# Substitutions in a minibinder against an IS110 family transposase

The target is an IS110 family transposase from Eubacteriales.

Target sequence: MYNAVGIDVSKGKSTVAVLQPAGVIIRKPFNVNHTSSELDELAKYIGSLEGETRVVLECTGRYHEPVVKTLSEAGLFVSAVNPHLIKNFGNNSIRKVKSDPADAKKIARYTLATKIKHVAKN

Starting binder sequence: SDKNLSYEEREKLLPLVAFLMYTVLDEGGPTKKESKHIRKVLEKYSKDEKISFREIRRALRAAKRIVKKNKKDKDLTKSFKSDSKEIKKLLNQ

Modelled complex:
């Protein structure tokens, strides 16, 4: 069992959703700018979560690289997934404006539902 | 339980069931009572415990009731309709 943290990455900013193993939501989705200070705060927050935590985000060109770097260097489990895996899983229904909290939640649900240990990525 | 899925069918079915149940729980905003069977399936899934067809159908019925209460949420309704159709196919073979 593990917490899932889904991160919807955009240029210079991300939206973060946190989902506990049975679908329990402990915090509303929130935004993080890709500054070192805010990414370090994010890493500390994720590290403070009780139990095992898995962070999943979509590969978005190069925009996800600073997020992956900071979180991985803090010792967190981070997996960058091919967006097509998430897009093609379950319902394809919602076509929304980018950086939507709903997209971050979908990534977190995907993480718990598929029990991702390691996606070969790309 | 009515029917047992093959191992391959279970590998396809349960992730989809879990994804739909997480979606309904999160977007539907149900009470603890309304989501009892949904939470039970998700707890068993997260613990790698076996889940029967009956438990899946019970959770699906609970999810349908929650979606009906939220019929103004067209995204939730569309998601439920699409995923539940696929789940029902797998349950009926």

All structures and binding effects described here are predicted by computation, and none is measured in a laboratory.

## Tyrosine 45 to phenylalanine

Each mutant derives from the template, the best design so far, initially the starting binder. In its second helix, Tyr45 lies against target Ala113 and Lys115 and hydrogen-bonds to both. Phenylalanine is expected to reduce affinity sharply. No reliable complex emerges, possibly because the ring lacks a hydroxyl to bond with the Ala113 backbone.

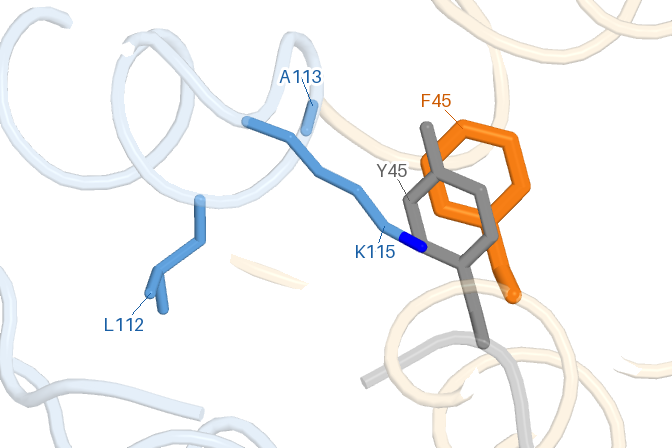
Tyrosine 45 to phenylalanine is overlaid on the template's pose, with the old side chain gray, the new one orange, and target Leu112, Ala113 and Lys115 blue. In every panel, a dashed line is a polar contact in that particular model; only those that persist from model to model count as bonds in the text.

## Proline 15 to leucine and leucine 42 to threonine

Binder Pro15 rests on target Phe89, and binder Leu42 on target Ala22. The double mutant is far less likely to bind, by the model. Its position on the target is uncertain, and the effects of the two substitutions cannot be separated.

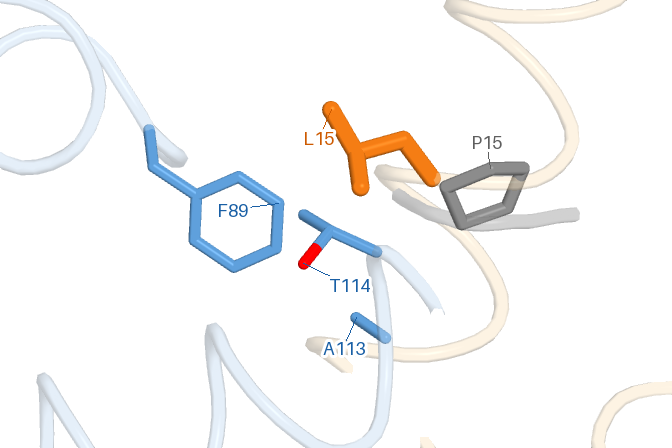
Proline 15 to leucine is shown with target Phe89, Ala113 and Thr114.

## Leucine 25 to glutamate

Leu25, in the binder's first helix, only grazes target Ala22 and Gly23. A large drop in affinity is expected with glutamate. The mutant has no dependable binding mode, perhaps because these small, uncharged loop residues offer nothing to balance a carboxylate.

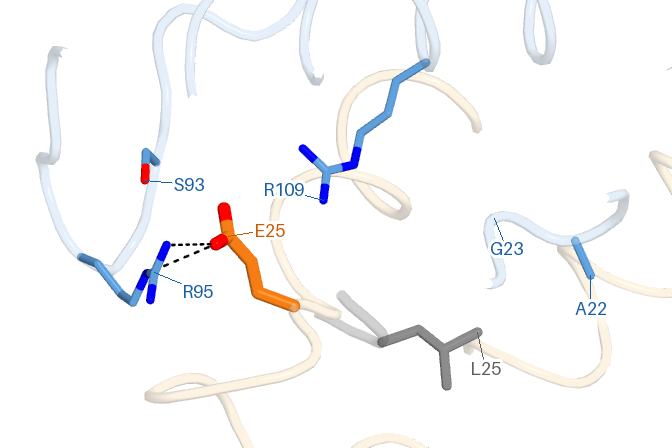
Leucine 25 to glutamate appears with target Ala22, Gly23, Ser93, Arg95 and Arg109.

## Phenylalanine 19 to tyrosine

Binder Phe19, in the first helix, sits between a target loop (Phe89, Gly90) and helix (Lys106, Arg109, Tyr110, Ala113). Tyrosine is expected to enhance affinity, and this mutant becomes the template. The ring keeps much of its packing and adds a hydrogen bond to target Asn92, which plausibly outweighs a bond lost between binder Ser79 and target Asn91.

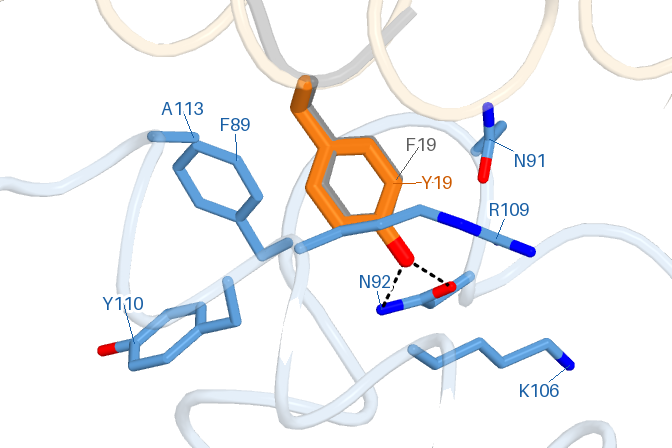
Phenylalanine 19 to tyrosine is drawn among target residues including Phe89, Asn92, Arg109 and Tyr110.

## Serine 46 to aspartate

Ser46, in the binder's second helix, touches target Met1. By the model, aspartate makes binding much less likely. It contacts target Pro21 instead, and binder Tyr22 loses target Leu19. A charged side chain may be hard to accommodate beside these nonpolar residues.

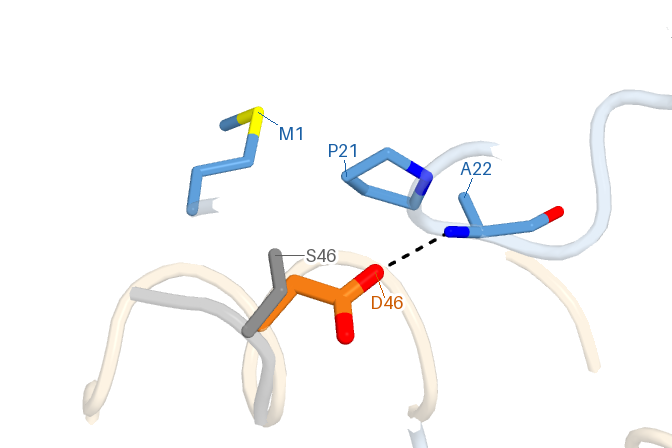
Serine 46 to aspartate is shown with target Met1, Pro21 and Ala22.

## Serine 46 to aspartate and serine 79 to phenylalanine

Binder Ser46 touches target Met1, while Ser79, in the binder's fourth helix, meets target Asn91. The pair is expected to reduce affinity greatly. Asp46 stays on Met1, and Phe79 adds a contact with target Ile94. Aspartate alone is already unfavorable, so it may mask any benefit from the ring.

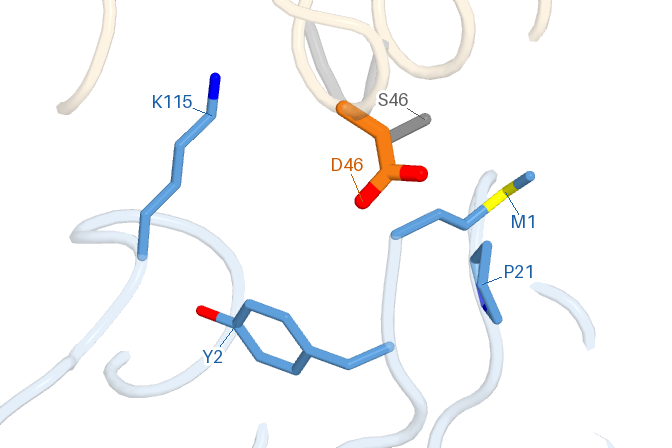
Serine 46 to aspartate appears with target Met1, Tyr2, Pro21 and Lys115.

## Leucine 42 to histidine

From the binder's second helix, Leu42 leans on target Ala22. The model makes the histidine mutant far less likely to bind and cannot place it reliably. A rigid, polar ring probably suits the alanine methyl group less well than leucine does.

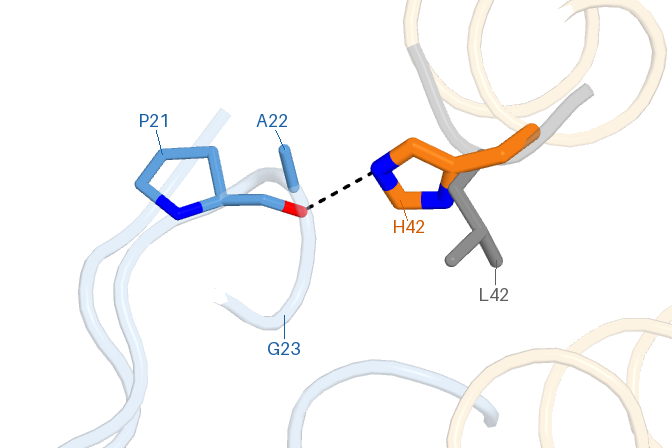
Leucine 42 to histidine is drawn with target Pro21, Ala22 and Gly23.

## Aspartate 83 to glutamate

Binder Asp83, in the fourth helix, contacts target Gly90 and hydrogen-bonds to target Asn91. Predicted affinity is essentially unchanged with glutamate, and the template is retained. The longer side chain only brushes target Asn91 and Asn92, while binder Leu16 gains packing against target Phe89, which may compensate.

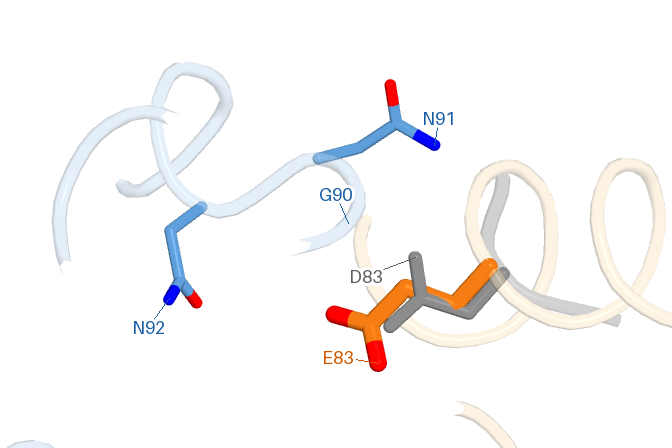
Aspartate 83 to glutamate is shown with target Gly90, Asn91 and Asn92.

## Tyrosine 45 to histidine

Binder Tyr45 bonds to the backbone of target Ala113 and, through its own backbone, to target Lys115. Affinity is expected to rise with histidine, which enters the template. Both bonds persist, binder Pro15 reaches target Thr114, and binder Tyr22 bonds to the backbone of target Ala22. Unlike phenylalanine, histidine keeps a side-chain hydrogen-bond donor, and its smaller ring may let the binder settle closer.

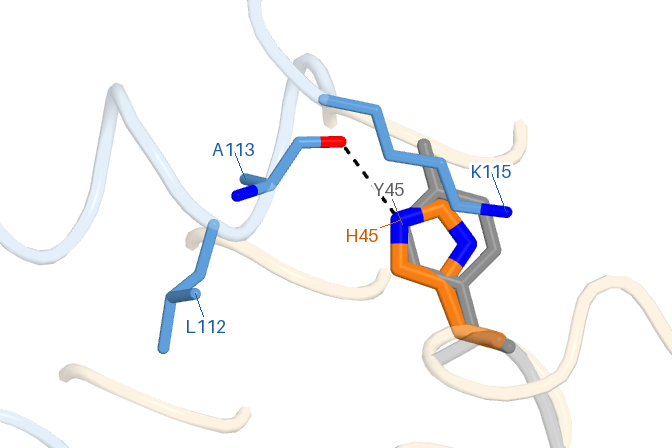
Tyrosine 45 to histidine appears with target Leu112, Ala113 and Lys115.

## Leucine 16 to tyrosine and leucine 25 to threonine

Both binder leucines make light contacts, Leu16 with target Phe89 and Gly90, and Leu25 with target Ala22 and Gly23. Together the substitutions are expected to reduce affinity severely. No convincing complex is predicted. Neither change is isolated, although the glutamate mutant also suggests that position 25 tolerates polarity poorly.

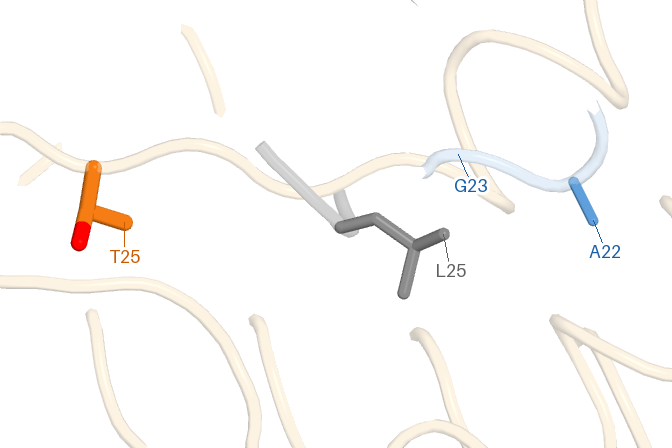
Leucine 25 to threonine is overlaid on the template's pose beside target Ala22 and Gly23.

## Leucine 76 to glutamate

Leu76, in the binder's fourth helix, has no consistent target contact. With glutamate, binding is much less likely in the model. Glu76 skims target Ile94, while binder Tyr19 loses target Asn92 and binder Pro15 loses target Thr114. A charge near the hydrophobic isoleucine may shift the interface, or the binder may need leucine for its own packing.

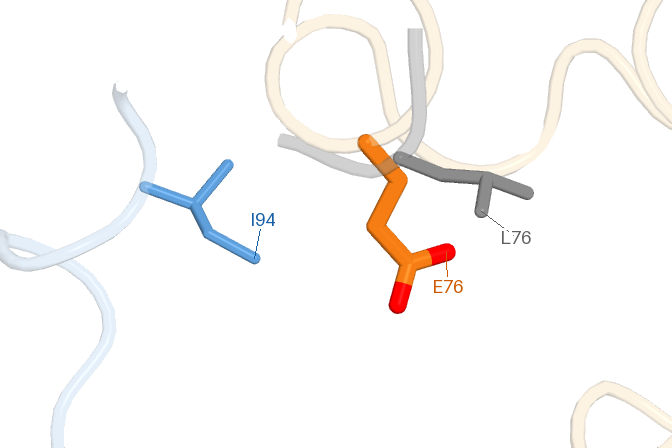
Leucine 76 to glutamate is drawn with target Ile94.

## Tyrosine 19 to glutamine and aspartate 75 to tryptophan

Binder Tyr19 contacts target Phe89, Asn92, Arg109, Tyr110 and Ala113, and binder Asp75 touches target Val97. Expected affinity falls steeply for this mutant. Gln19 keeps only Phe89, while Trp75 lies along target Ser93, Arg95 and Lys96. Loss of the broad aromatic surface at position 19 is a likely cause, though tryptophan may contribute.

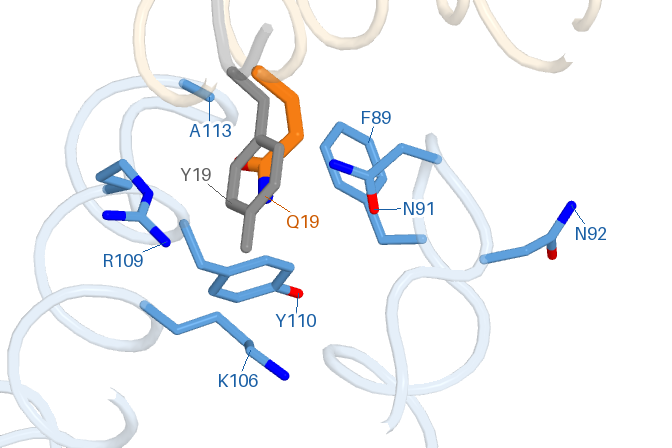
Tyrosine 19 to glutamine is shown among target residues including Phe89, Asn92, Arg109 and Tyr110.

## Serine 46 to asparagine

In the template, binder Ser46 still touches target Met1. Asparagine is expected to reduce affinity markedly. It bonds to the backbone of target Pro21, but binder Tyr22 and Arg39 both lose their bonds to target Ala22. Since neutral asparagine fares like aspartate, size or shape probably matters more here than charge.

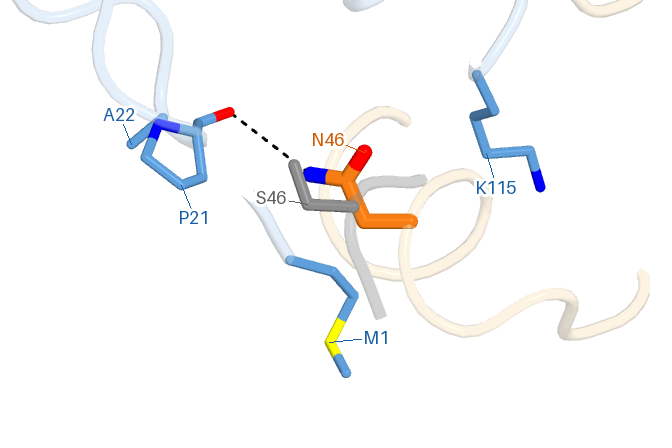
Serine 46 to asparagine appears with target Met1, Pro21, Ala22 and Lys115.

## Leucine 16 to threonine and tyrosine 22 to phenylalanine

Binder Leu16 grazes target Phe89 and Gly90. Binder Tyr22 fits among target Leu19, Ala22, Gly23, Arg109 and Leu112, bonding to the Ala22 backbone. The mutant is less likely to bind, by the model. Thr16 remains marginal, and Phe22 keeps most of the packing, but neither it nor binder Arg39 bonds to Ala22. The missing hydroxyl may be responsible, although its removal is not tested alone.

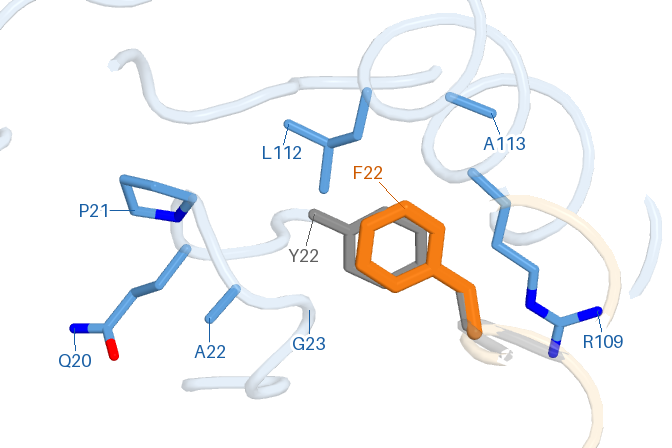
Tyrosine 22 to phenylalanine is drawn with target residues including Ala22, Gly23, Arg109 and Leu112.

## Lysine 3 to arginine and serine 79 to tryptophan

Lys3, in a binder loop, has no lasting target contact, while binder Ser79 now hydrogen-bonds to target Arg95. These substitutions are expected to enhance affinity, and both join the template. Arg3 also lacks a steady partner, whereas Trp79 and binder Glu27 pack against target Ile94. Binder Leu16 and Leu25 settle onto target Phe89 and Gly23, respectively, although binder Tyr19 and Tyr22 lose their hydrogen bonds. Covering Ile94 plausibly explains the gain, but neither substitution is tested separately.

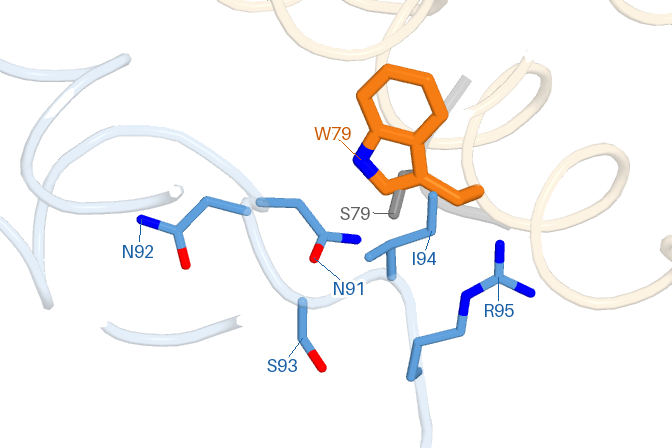
Serine 79 to tryptophan is shown with the target segment from Asn91 to Arg95.

## Leucine 25 to arginine and arginine 39 to lysine

Binder Leu25 rests on target Gly23, and binder Arg39 bonds to the backbone of target Ala22 and Gly23. The model finds this mutant far less likely to bind. It adopts no well-defined position on the target. Either a charge at position 25 or the loss of the guanidinium group at position 39 could disturb the hold on this loop.

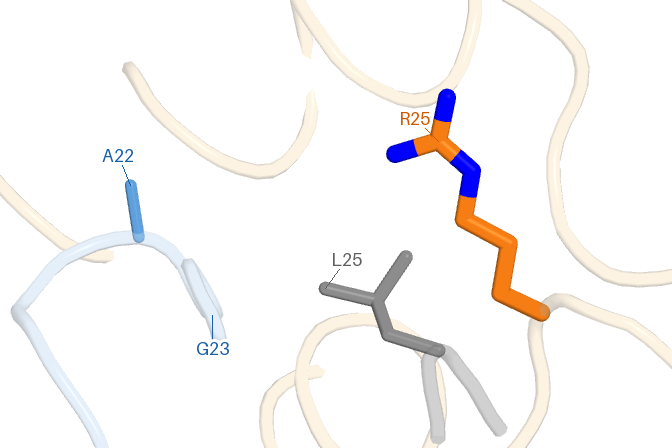
Leucine 25 to arginine is overlaid on the template's pose beside target Ala22 and Gly23.

## Aspartate 73 to serine

Asp73, in a binder loop, forms a salt bridge with target Arg95. Serine is expected to reduce affinity. It makes no stable contact, and binder Asp75 also loses its bridge to Arg95, suggesting that the aspartates hold this arginine together.

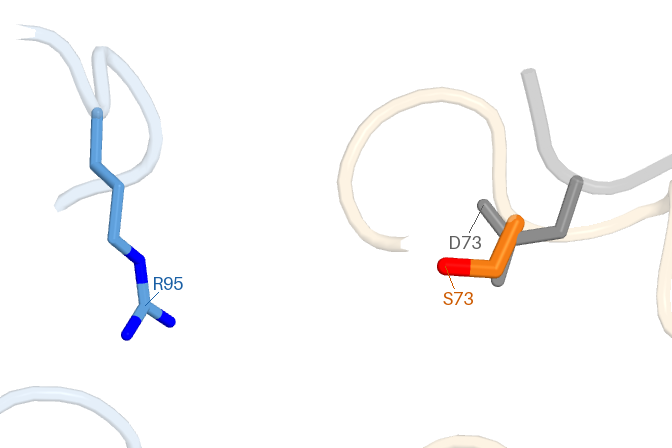
Aspartate 73 to serine appears with target Arg95.

## Aspartate 26 to serine and leucine 76 to methionine

Binder Asp26 touches target Ile25 and forms salt bridges with target Lys105 and Arg109, while binder Leu76 brushes target Ile94 and Arg95. Binding becomes less likely, by the model. Ser26 keeps Ile25 and hydrogen-bonds to Arg109, and Met76 lies against Ile94. The lost charge is a plausible cause, despite a new bridge from binder Glu27 to Lys105, but methionine's share is unknown.

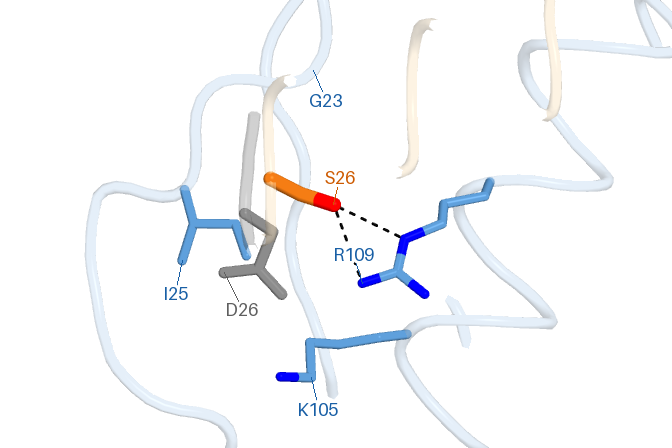
Aspartate 26 to serine is drawn with target Gly23, Ile25, Lys105 and Arg109.

## Histidine 45 to phenylalanine

Binder His45 hydrogen-bonds to the backbone of target Ala113 and contacts target Lys115. A large reduction in affinity is expected with phenylalanine. The new ring packs against both residues, and the backbone bond to Lys115 survives, but the Ala113 bond disappears. As with the earlier phenylalanine here, packing appears unable to replace a hydrogen-bond donor.

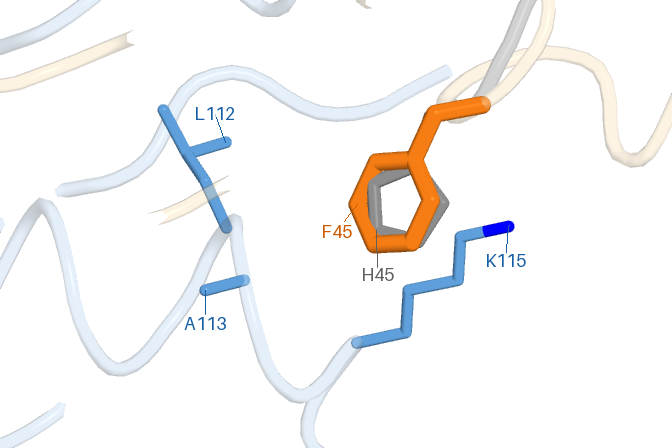
Histidine 45 to phenylalanine is shown with target Leu112, Ala113 and Lys115.

## The final design and what the predictions favor

The best design combines lysine 3 to arginine, phenylalanine 19 to tyrosine, tyrosine 45 to histidine and serine 79 to tryptophan. By the model, it is far more likely to bind than the starting binder, and its interface is predicted with confidence.

Final binder sequence: SDRNLSYEEREKLLPLVAYLMYTVLDEGGPTKKESKHIRKVLEKHSKDEKISFREIRRALRAAKRIVKKNKKDKDLTKWFKSDSKEIKKLLNQ

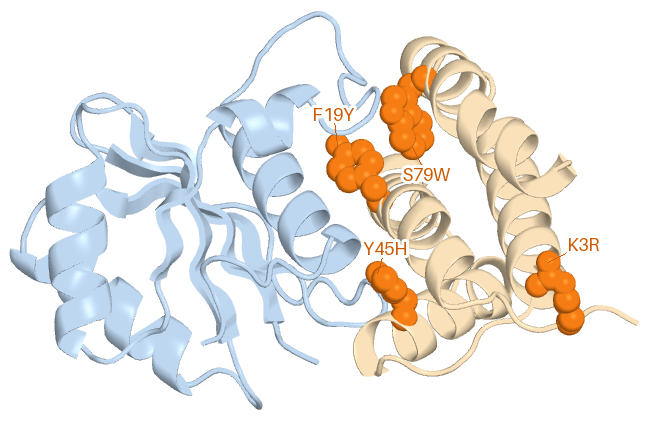
The final complex shows the target in pale blue and the binder in pale orange, with side chains that differ from the start as orange spheres.

Along the binder's first helix, the predictions favor aromatic packing beside an acidic patch. Tyr19 spans target Phe89, Lys106 and Arg109, although its bond to target Asn92 is absent from the final complex. Binder Tyr22 fits between the target's Ala22 loop and Leu112, and binder Asp26 and Glu27 pair with the basic target residues Lys105, Arg109 and Arg95.

In the second helix, the predictions favor donors to the target backbone: Arg39 for target Ala22 and Gly23, and histidine ahead of tyrosine at position 45 for target Ala113. Around the fourth helix, they favor aspartates at positions 73 and 75 for target Arg95, and probably a large hydrophobic ring at position 79 over target Ile94. Position 83 accepts either acidic residue.

The predictions argue against phenylalanine at binder position 45, aspartate or asparagine in place of the small Ser46, and polar or charged replacements for Leu25, Leu42 and Leu76, even where those leucines make little contact with the target.